# Fitting an antibody to an AraC-family regulator

The target is an AraC-family transcriptional regulator from Bacteroidota: MNVEICLKGYLENRIVQAMDFIEKNYAEKIYLEDIAMEACLSKYHFIRIFKEINGITPHQYLTSVRIEKAKRLLEIEVAVAEVCFAVGFESITSFSMLFKRAAGVSPSFYLRQKDS

The starting binder is an antibody Fv: VH: QVQLVQSGAEVKKPGASVKVSCKASGYIFRYDYINWVRQAPGQGLEWMGWIYPYDGDTNYAQKVQGRVTMTADTSTSTAYMDLRSLRSDDTAVYYCARLNSPNFQYRLDVWGQGTTVTVSS VL: DIVMTQTPLSLSVTPGQPASISCKSSQSLSDSDGDINLYWYLQKPGQPPQLLIYKVSNRASGVPDRFSGSGSGTDFTLKISRVEAEDVGIYYCMQDFRSRYTFGQGTKVEIK

Predicted structure:
């Protein structure tokens, strides 16, 4: 087994640790530096390696986690503004835009559906 | 390469249960949803639900709500679908399929080979 | 739940001729500038389904450019510009609404 194979396994484990950190802390204000620190990587190495392994940036992953959690809260009829801040967005406008991109519909429309 | 390999065919009597397994390889299992879709003989595809292996969250189709339990074991990269109180109209091929998170651009992009479950008296 | 209705349910095509499959949803799959979560699958005989088109019009990796998708609102179309023998199978549209998935009934495509 060569050093390159061992290094690959090590880097994948660091990326998994970063993903776990995002999953646990998505509702809080997260800085890229904090995520990279969990992976024990420089900021620029972290972004590159994370994207190589996952196909998207760490910020894109954080956004996807927040949106999925928002869907679950809307399904139990939590109000849109409350959902926005509960999942870690700081702007209702930004939240609504990103939610529509992912879900196809506005958070208000999603909330009005009673079928869950 | 990304792959889902399912357990073998099952023959069951009405009232019994069946548990189908789906072993994943080639990607980070914990962060992608696993969906279950079935297809009765000569019929179309019917979505049954999904599980998120990271935290065990599930969402079940109305038709099987109360009879299905989906679980995942991240240590073995294996998802399970347990269907109880089997009826003859549960006879189908059962598929697992990956929902590629975190991106979600592709929906159900990788499918298992299918598991035939036959329910007969 | 949203109902997805495909027409026709069966299609017999002379090799090299075009084919068109319609999929209609019981309600809109998006509002204003949201992405439309509408997908097309091909199930070849004896195989699991495979993804052809994602988000209305985007071809999945390895899908020939003779396949194209279009549509908006509740009406969506899959077109095959020149049907080949390898295109035989059952085509399904699928939607994602509120993280719940619904397939159309399927359209069986055969070669004359």
């Amino acid at each position: 087994m060569n050093v390159e194979i061992c290094l690959k396994g090590y880097l994948e484990n660091r990326i998994v640790q970063a993903m776990d950190f995002i999953e646990k802390n998505y509702a809080e204000k997260i800085y890229l530096e904090d995520i990279a620190m969990e992976a024990c990587l420089s900021k620029y190495h972290f972004i590159r390696i994370f994207k190589e392994i996952n196909g998207i940036t760490p910020h894109q992953y954080l956004t996807s986690v927040r949106i999925e959690k928002a869907k679950r809260l809307l399904e139990i009829e939590v109000a849109v503004a409350e959902v926005c801040f509960a999942v870690g967005f700081e702007s209702i406008t930004s939240f609504s835009m990103l939610f529509k991109r992912a879900a196809g519909v506005s958070p208000s429309f999603y909330l009005r559906q009673k079928d869950s | 390469q990304v792959q889902l390999v399912q357990s073998g065919a099952e023959v069951k009597k009405p009232g019994a249960s069946v548990k189908v397994s789906c072993k994943a390889s080639g990607y980070i299992f914990r962060y992608d949803y696993i969906n279950w879709v079935r297809q009765a003989p000569g019929q179309g595809l019917e979505w049954m639900g999904w599980i998120y292996p990271y935290d065990g969250d599930t969402n079940y189709a109305q038709k099987v709500q109360g009879r299905v339990t989906m679980t995942a074991d991240t240590s073995t990269s294996t998802a399970y679908m347990d269907l109880r109180s089997l009826r003859s109209d549960d006879t189908a091929v059962y598929y697992c399929a990956r929902l590629n998170s975190p991106n979600f651009q592709y929906r159900l992009d990788v499918w298992g080979q299918g598991t035939t479950v036959t329910v007969s008296s | 739940d949203i109902v997805m209705t495909q027409t026709p349910l069966s299609l017999s095509v002379t090799p090299g001729q075009p084919a068109s499959i319609s999929c209609k949803s019981s309600q809109s799959l998006s509002d204003s500038d949201g992405d439309i979560n509408l997908y097309w699958y091909l199930q070849k005989p004896g195989q699991p389904p495979q993804l052809l088109i994602y988000k209305v019009s985007n071809r999945a990796s390895g899908v020939p450019d003779r396949f194209s998708g279009s549509g908006s609102g509740t009406d969506f179309t899959l077109k095959i510009s020149r049907v080949e023998a390898e295109d035989v199978g059952i085509y399904y549209c699928m939607q994602d609404f509120r993280s719940r998935y619904t397939f159309g009934q399927g359209t069986k495509v055969e070669i004359k």

The site is largely helical. The heavy chain meets target V16 to E23 and I56 to R72, while the light chain covers the region from target K100 onward. Numbering is sequential along each chain. Every structure here is predicted, and every binding outcome is inferred from those structures, not measured.

## 1. Light-chain S30L/F97N

Light-chain S30 rests against target G104, and light-chain F97 against target V105, F109 and Q113. What follows from S30L/F97N?

Predicted binding is much weaker, and the variant cannot be placed reliably. Losing the ring beside a hydrophobic patch may be responsible, but neither change is tested alone.

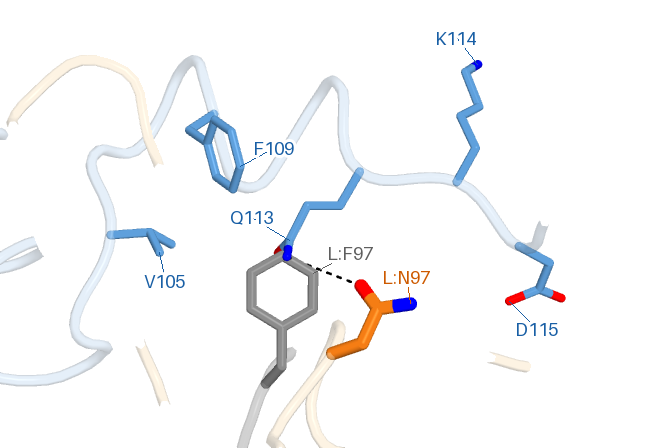
Light-chain F97N near target V105, F109 and Q113, with the old side chain gray, the new one orange and target residues blue. In every panel, a dashed line is a polar contact in that particular model; the description keeps to bonds found in a majority of the models.

## 2. Heavy-chain Y54R/D55W, light-chain G34Y/F97Y

Heavy-chain Y54 contacts target E23, and heavy-chain D55 pairs with target K69. Light-chain G34 grazes target K100 and G104, while light-chain F97 meets target V105, F109 and Q113. How do these replacements fare together?

The variant is a far poorer predicted binder, with no dependable pose. A lost salt bridge or crowding from larger rings could contribute.

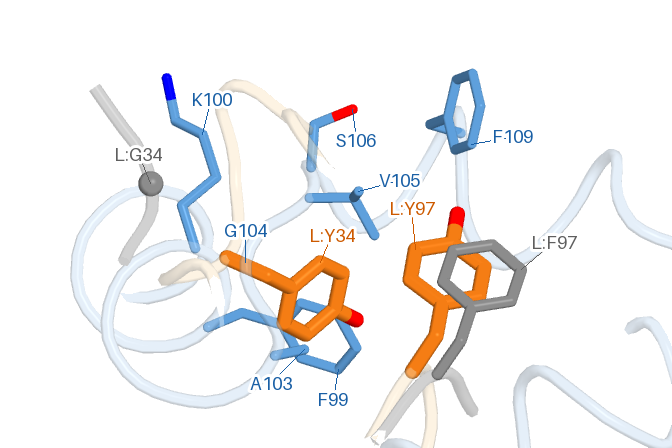
Light-chain G34Y/F97Y, overlaid on the earlier pose, near target K100, G104, V105 and F109.

## 3. Heavy-chain Y33G

Heavy-chain Y33 only brushes target E68. Does its ring matter?

Removing it is predicted to impair binding severely. Glycine makes no lasting contact, and heavy-chain F104 loses target E68. The tyrosine may support the neighboring loop, a role its slight direct contact would not reveal.

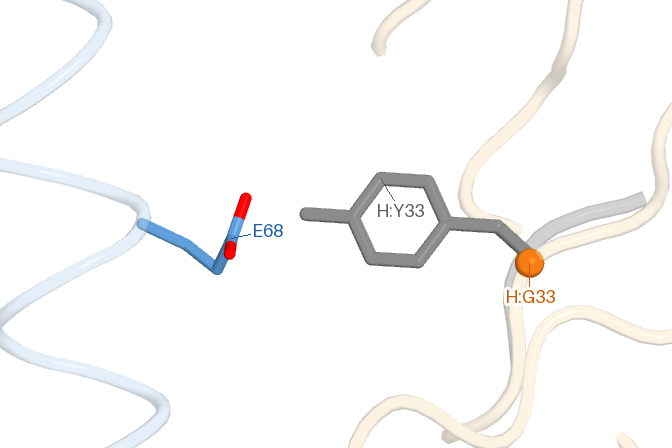
Heavy-chain Y33G beside target E68.

## 4. Heavy-chain Y31L/D57Q/T58W, light-chain L29A

Heavy-chain Y31 hydrogen-bonds to target V16 and D20 and lies against M19 and E23. Heavy-chain D57 and T58 hold target R72 by a salt bridge and a backbone hydrogen bond, respectively. Light-chain L29 skims target G104 and V105. What happens when all four change?

A much weaker binder is expected. No trustworthy pose emerges, so the cause is uncertain, though D57Q removes the charge that complements target R72.

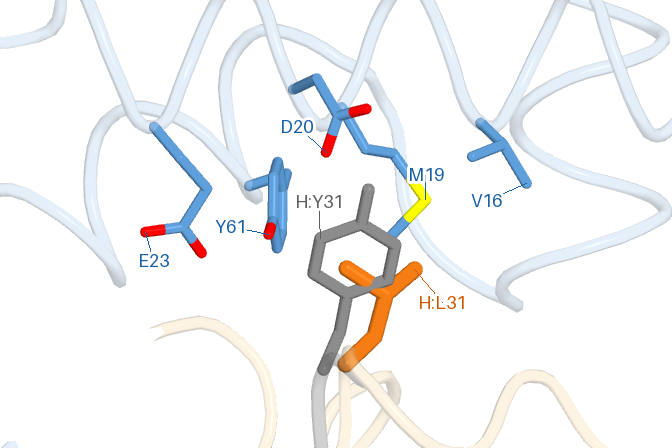
Heavy-chain Y31L, overlaid on the earlier pose, near target V16, M19, D20 and E23.

## 5. Heavy-chain N59P

Heavy-chain N59 has marginal contact with target R72. What does proline do here?

It is predicted to destabilize the complex. Proline makes no steady contact, heavy-chain T58 loses its backbone bond to target R72, and heavy-chain P102 loses target Y61. Proline's restricted backbone probably distorts the adjoining strand.

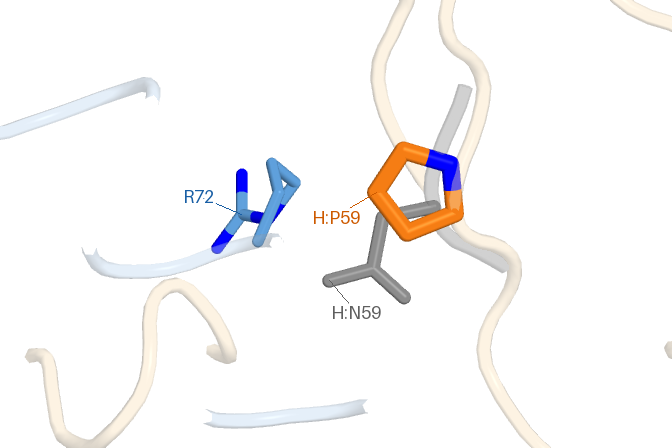
Heavy-chain N59P beside target R72.

## 6. Light-chain Q27R

Light-chain Q27 lightly touches target F109 and Q113. What does a positive charge do?

Predicted binding is essentially unchanged. Arginine only grazes target Q113, suggesting a peripheral position. The starting antibody remains the best design so far.

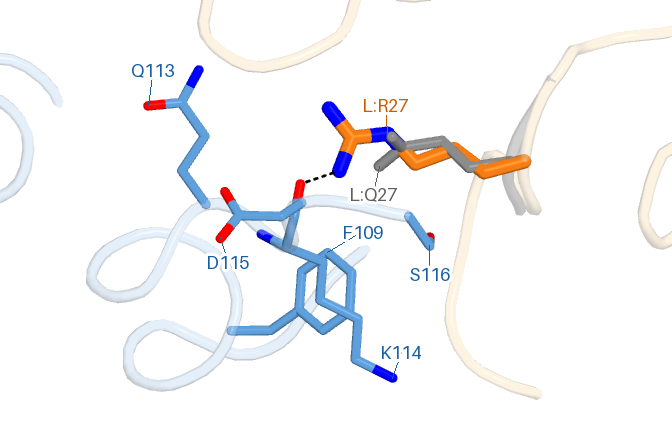
Light-chain Q27R near target F109 and Q113.

## 7. Light-chain D31E

Light-chain D31 contacts target K100 and V105 and hydrogen-bonds to the target backbone at G104 and S106. What difference does one more methylene make?

The change is predicted to improve binding and is carried forward. Glutamate keeps those contacts, reaches target F109 and adds a hydrogen bond to target S106, probably through its extra length. Light-chain D1 and S32 gain backbone bonds to target S116 and K100, respectively, although light-chain D33 loses its salt bridge to that lysine.

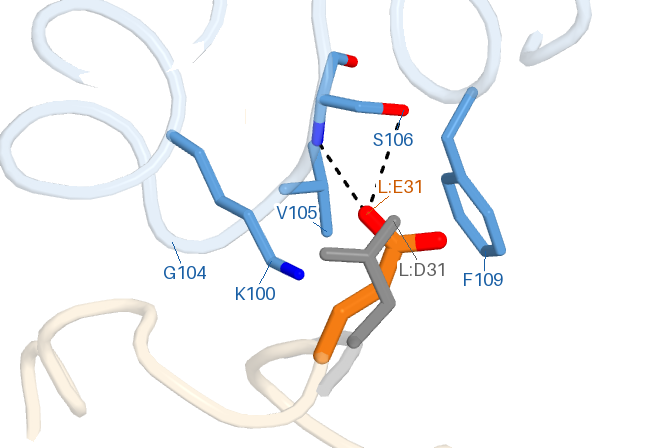
Light-chain D31E among target K100, G104, V105, S106 and F109.

## 8. Heavy-chain N103M/F104Q, light-chain S30Q/E31V

Heavy-chain N103 grazes target I56, and heavy-chain F104 meets target S64 and E68. Light-chain S30 touches target G104, while light-chain E31 bonds to target G104 and S106. How does this combination compare?

It is a far poorer predicted binder than the best design so far. Heavy-chain M103 meets target Q60, T63 and S64, heavy-chain Q104 shifts to target N54 and I56, and heavy-chain P102 loses its packing. Light-chain Q30 disengages, and light-chain V31 keeps only target V105. Both the rearranged heavy-chain loop and the lost light-chain hydrogen bonds may contribute.

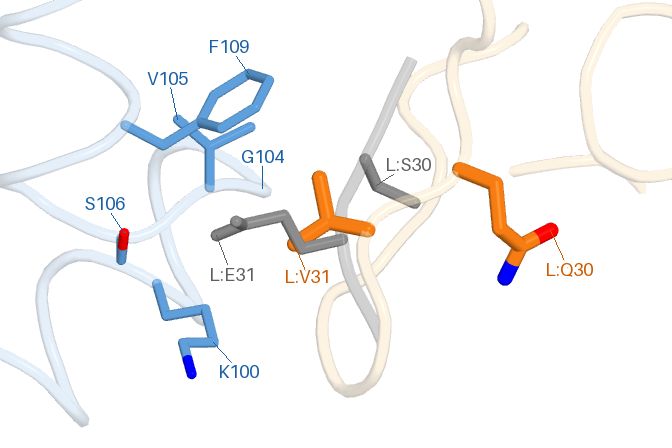
Light-chain S30Q/E31V near target G104, V105 and S106.

## 9. Heavy-chain P102W

Heavy-chain P102 sits against target I56 and Y61. How does tryptophan fare there?

Predicted binding is weaker. Tryptophan keeps both partners and adds target S64 and V65, while heavy-chain F104 trades target E68 for A102. The contacts do not clearly explain the result, though the loop may shift unfavorably in this setting.

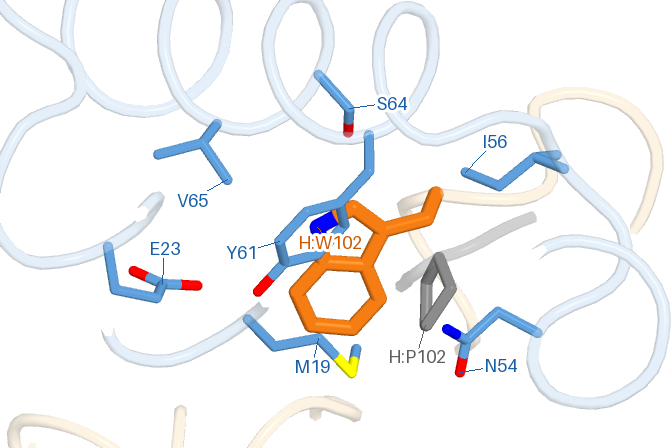
Heavy-chain P102W near target I56, Y61, S64 and V65.

## 10. Light-chain R98I

Light-chain R98 lies along target Y110 and Q113, bonds to their backbones and pairs with target D115. What if it becomes hydrophobic?

The variant is expected to be a weaker binder. Isoleucine touches target Y110, Q113 and K114 but cannot supply arginine's polar bonds, the likely cost. Heavy-chain contacts also shift: Y106 replaces F104 at target E68, and heavy-chain P102 loses its packing.

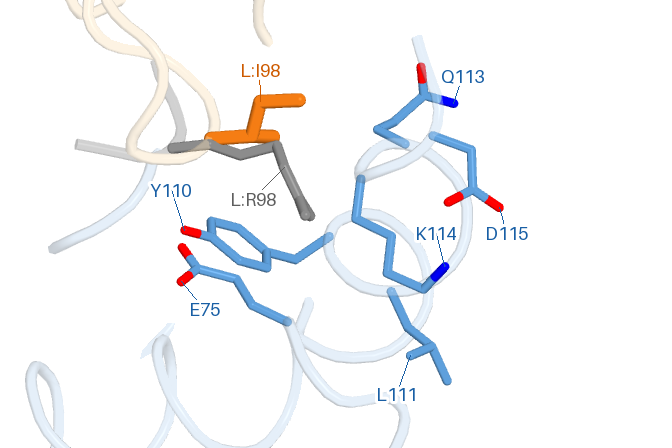
Light-chain R98I near target Y110, Q113, K114 and D115.

## 11. Heavy-chain N59E/F104M, light-chain R98E/R100H

Heavy-chain N59 brushes target R72, and heavy-chain F104 contacts target S64 and E68. Light-chain R98 pairs with target D115, which light-chain R100 just reaches. What do these replacements do?

They are predicted to destabilize the complex greatly, leaving no reliable pose. Reversing a charge beside target D115 plausibly causes repulsion, but that change is not isolated.

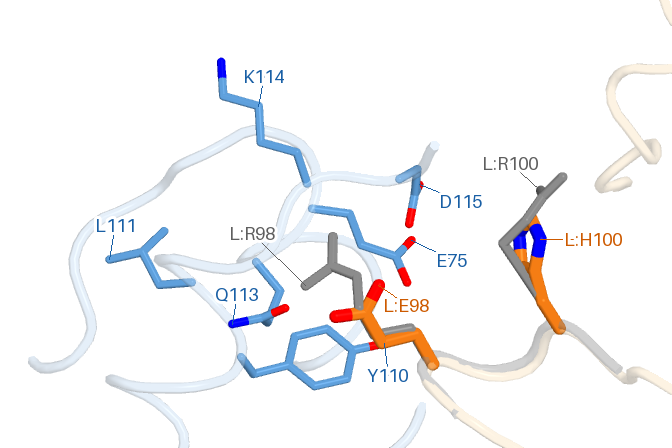
Light-chain R98E/R100H, overlaid on the earlier pose, near target E75, Y110 and D115.

## 12. Heavy-chain Y31F/S101W

Heavy-chain Y31 hydrogen-bonds to target V16 and D20 and contacts M19 and E23. Heavy-chain S101 scarcely reaches target S64. What comes of removing one hydroxyl and replacing serine with tryptophan?

The variant is a better predicted binder and becomes the best design so far. Heavy-chain W101 spreads across target Y61, S64, V65 and E68, while heavy-chain F31 lies against target M19, D20 and E23. Target D20 gains a hydrogen bond from heavy-chain Y54 but loses its salt bridge with heavy-chain R30. Newly buried helix surface may outweigh the lost polar bonds, though the changes cannot be credited separately.

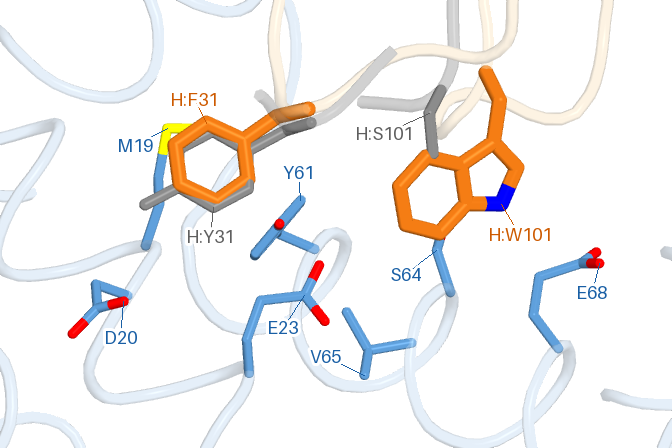
Heavy-chain Y31F/S101W near target M19, D20, E23, Y61, S64, V65 and E68.

## 13. Heavy-chain Y54R/P102W, light-chain L29Y/G34S

Heavy-chain Y54 contacts target D20 and E23, and heavy-chain P102 meets target I56, Y61 and S64. Light-chain L29 grazes target V105, and light-chain G34 skims target K100 and G104. How does this set fare?

Predicted binding is stronger, and all four changes are kept. Heavy-chain R54 forms salt bridges with target D20 and E23, and heavy-chain R30 regains target D20. Heavy-chain W102 covers target M19, N54, I56 and Y61. Light-chain Y29 meets target V105, F109 and Q113, and light-chain S34 touches target G104.

Charge pairing and fuller packing may both help. Heavy-chain P102W alone impaired predicted binding, so either neighboring W101 now steers it into a better position or the other changes cover its cost.

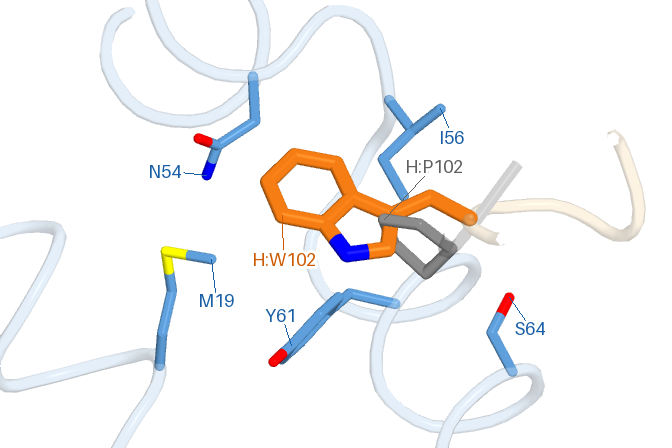
Heavy-chain P102W near target M19, N54, I56 and Y61.

## 14. Heavy-chain Y106A

Heavy-chain Y106 hydrogen-bonds to target E68 and K71 and rests against target E68 and A102. What does trimming it do?

Alanine is predicted to impair binding. It makes no steady contact, and heavy-chain D57 and T58 release target R72. New contacts elsewhere, including light-chain S99 with that arginine, apparently cannot replace a ring and hydroxyl spanning two helices.

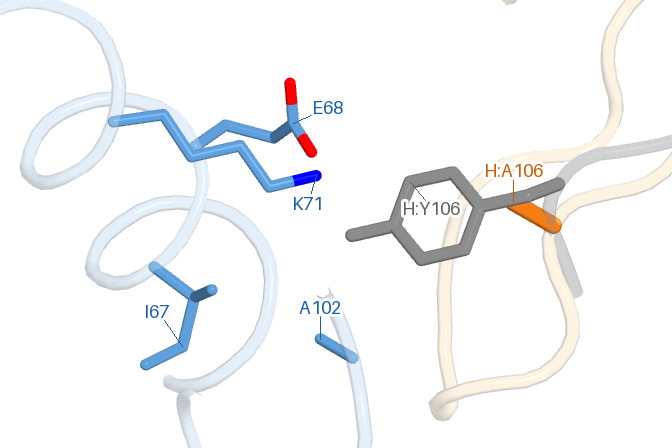
Heavy-chain Y106A near target I67, E68, K71 and A102.

## 15. Light-chain S99D

Light-chain S99 hydrogen-bonds to target Y110. How does aspartate compare?

A much weaker binder is expected, and its placement is unreliable. Nearby target E68 and E75 may repel the added negative charge.

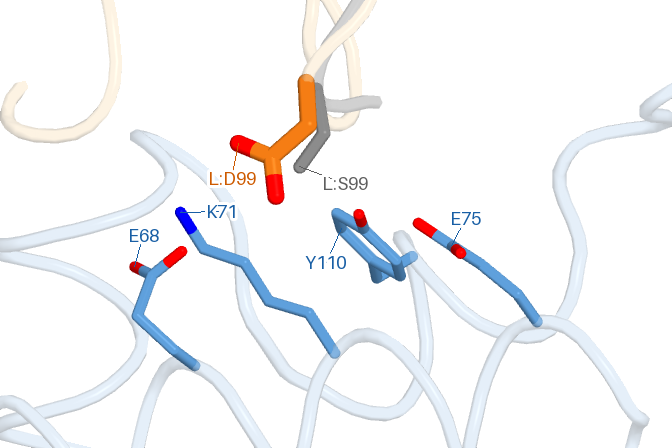
Light-chain S99D, overlaid on the earlier pose, near target E68, K71, E75 and Y110.

## What the target wants

Variant 13 is the overall best, a far better predicted binder than the start. It carries heavy-chain Y31F/Y54R/S101W/P102W and light-chain L29Y/D31E/G34S.

Its sequence is: VH: QVQLVQSGAEVKKPGASVKVSCKASGYIFRFDYINWVRQAPGQGLEWMGWIYPRDGDTNYAQKVQGRVTMTADTSTSTAYMDLRSLRSDDTAVYYCARLNWWNFQYRLDVWGQGTTVTVSS VL: DIVMTQTPLSLSVTPGQPASISCKSSQSYSESDSDINLYWYLQKPGQPPQLLIYKVSNRASGVPDRFSGSGSGTDFTLKISRVEAEDVGIYYCMQDFRSRYTFGQGTKVEIK

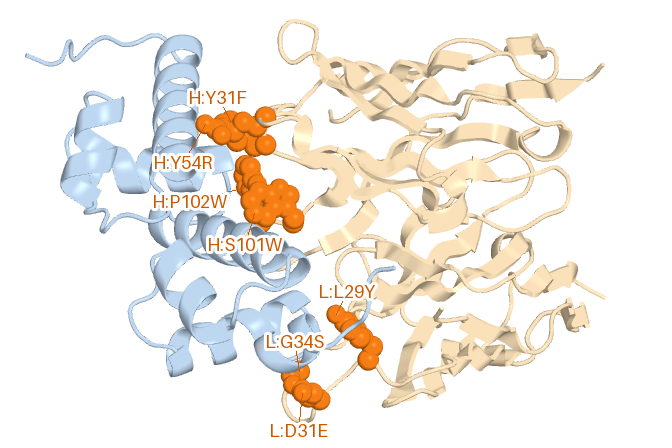
The final complex, with the target pale blue, the binder pale orange and side chains that differ from the start as orange spheres.

On the heavy chain, the predictions favor aromatic residues at 31, 101 and 102 over the surface around target M19, I56 and Y61, with arginine at heavy-chain 54 facing target D20 and E23. These preferences come from grouped changes. Single changes support keeping heavy-chain Y33 and Y106 near target E68. Heavy-chain D55 and D57 complement target K69 and R72.

On the light chain, the predictions favor glutamate at 31 for target S106, arginine at 98 for target D115 and the nearby backbone, and neutral serine at 99 for target Y110. Light-chain Y29 covers target V105 and F109, though its own contribution is untested.

The predictions disfavor proline at heavy-chain 59, isoleucine at light-chain 98 and aspartate at light-chain 99. They also caution against adding bulk merely to gain contacts: tryptophan at heavy-chain 102 appears in a better predicted binder only alongside other changes.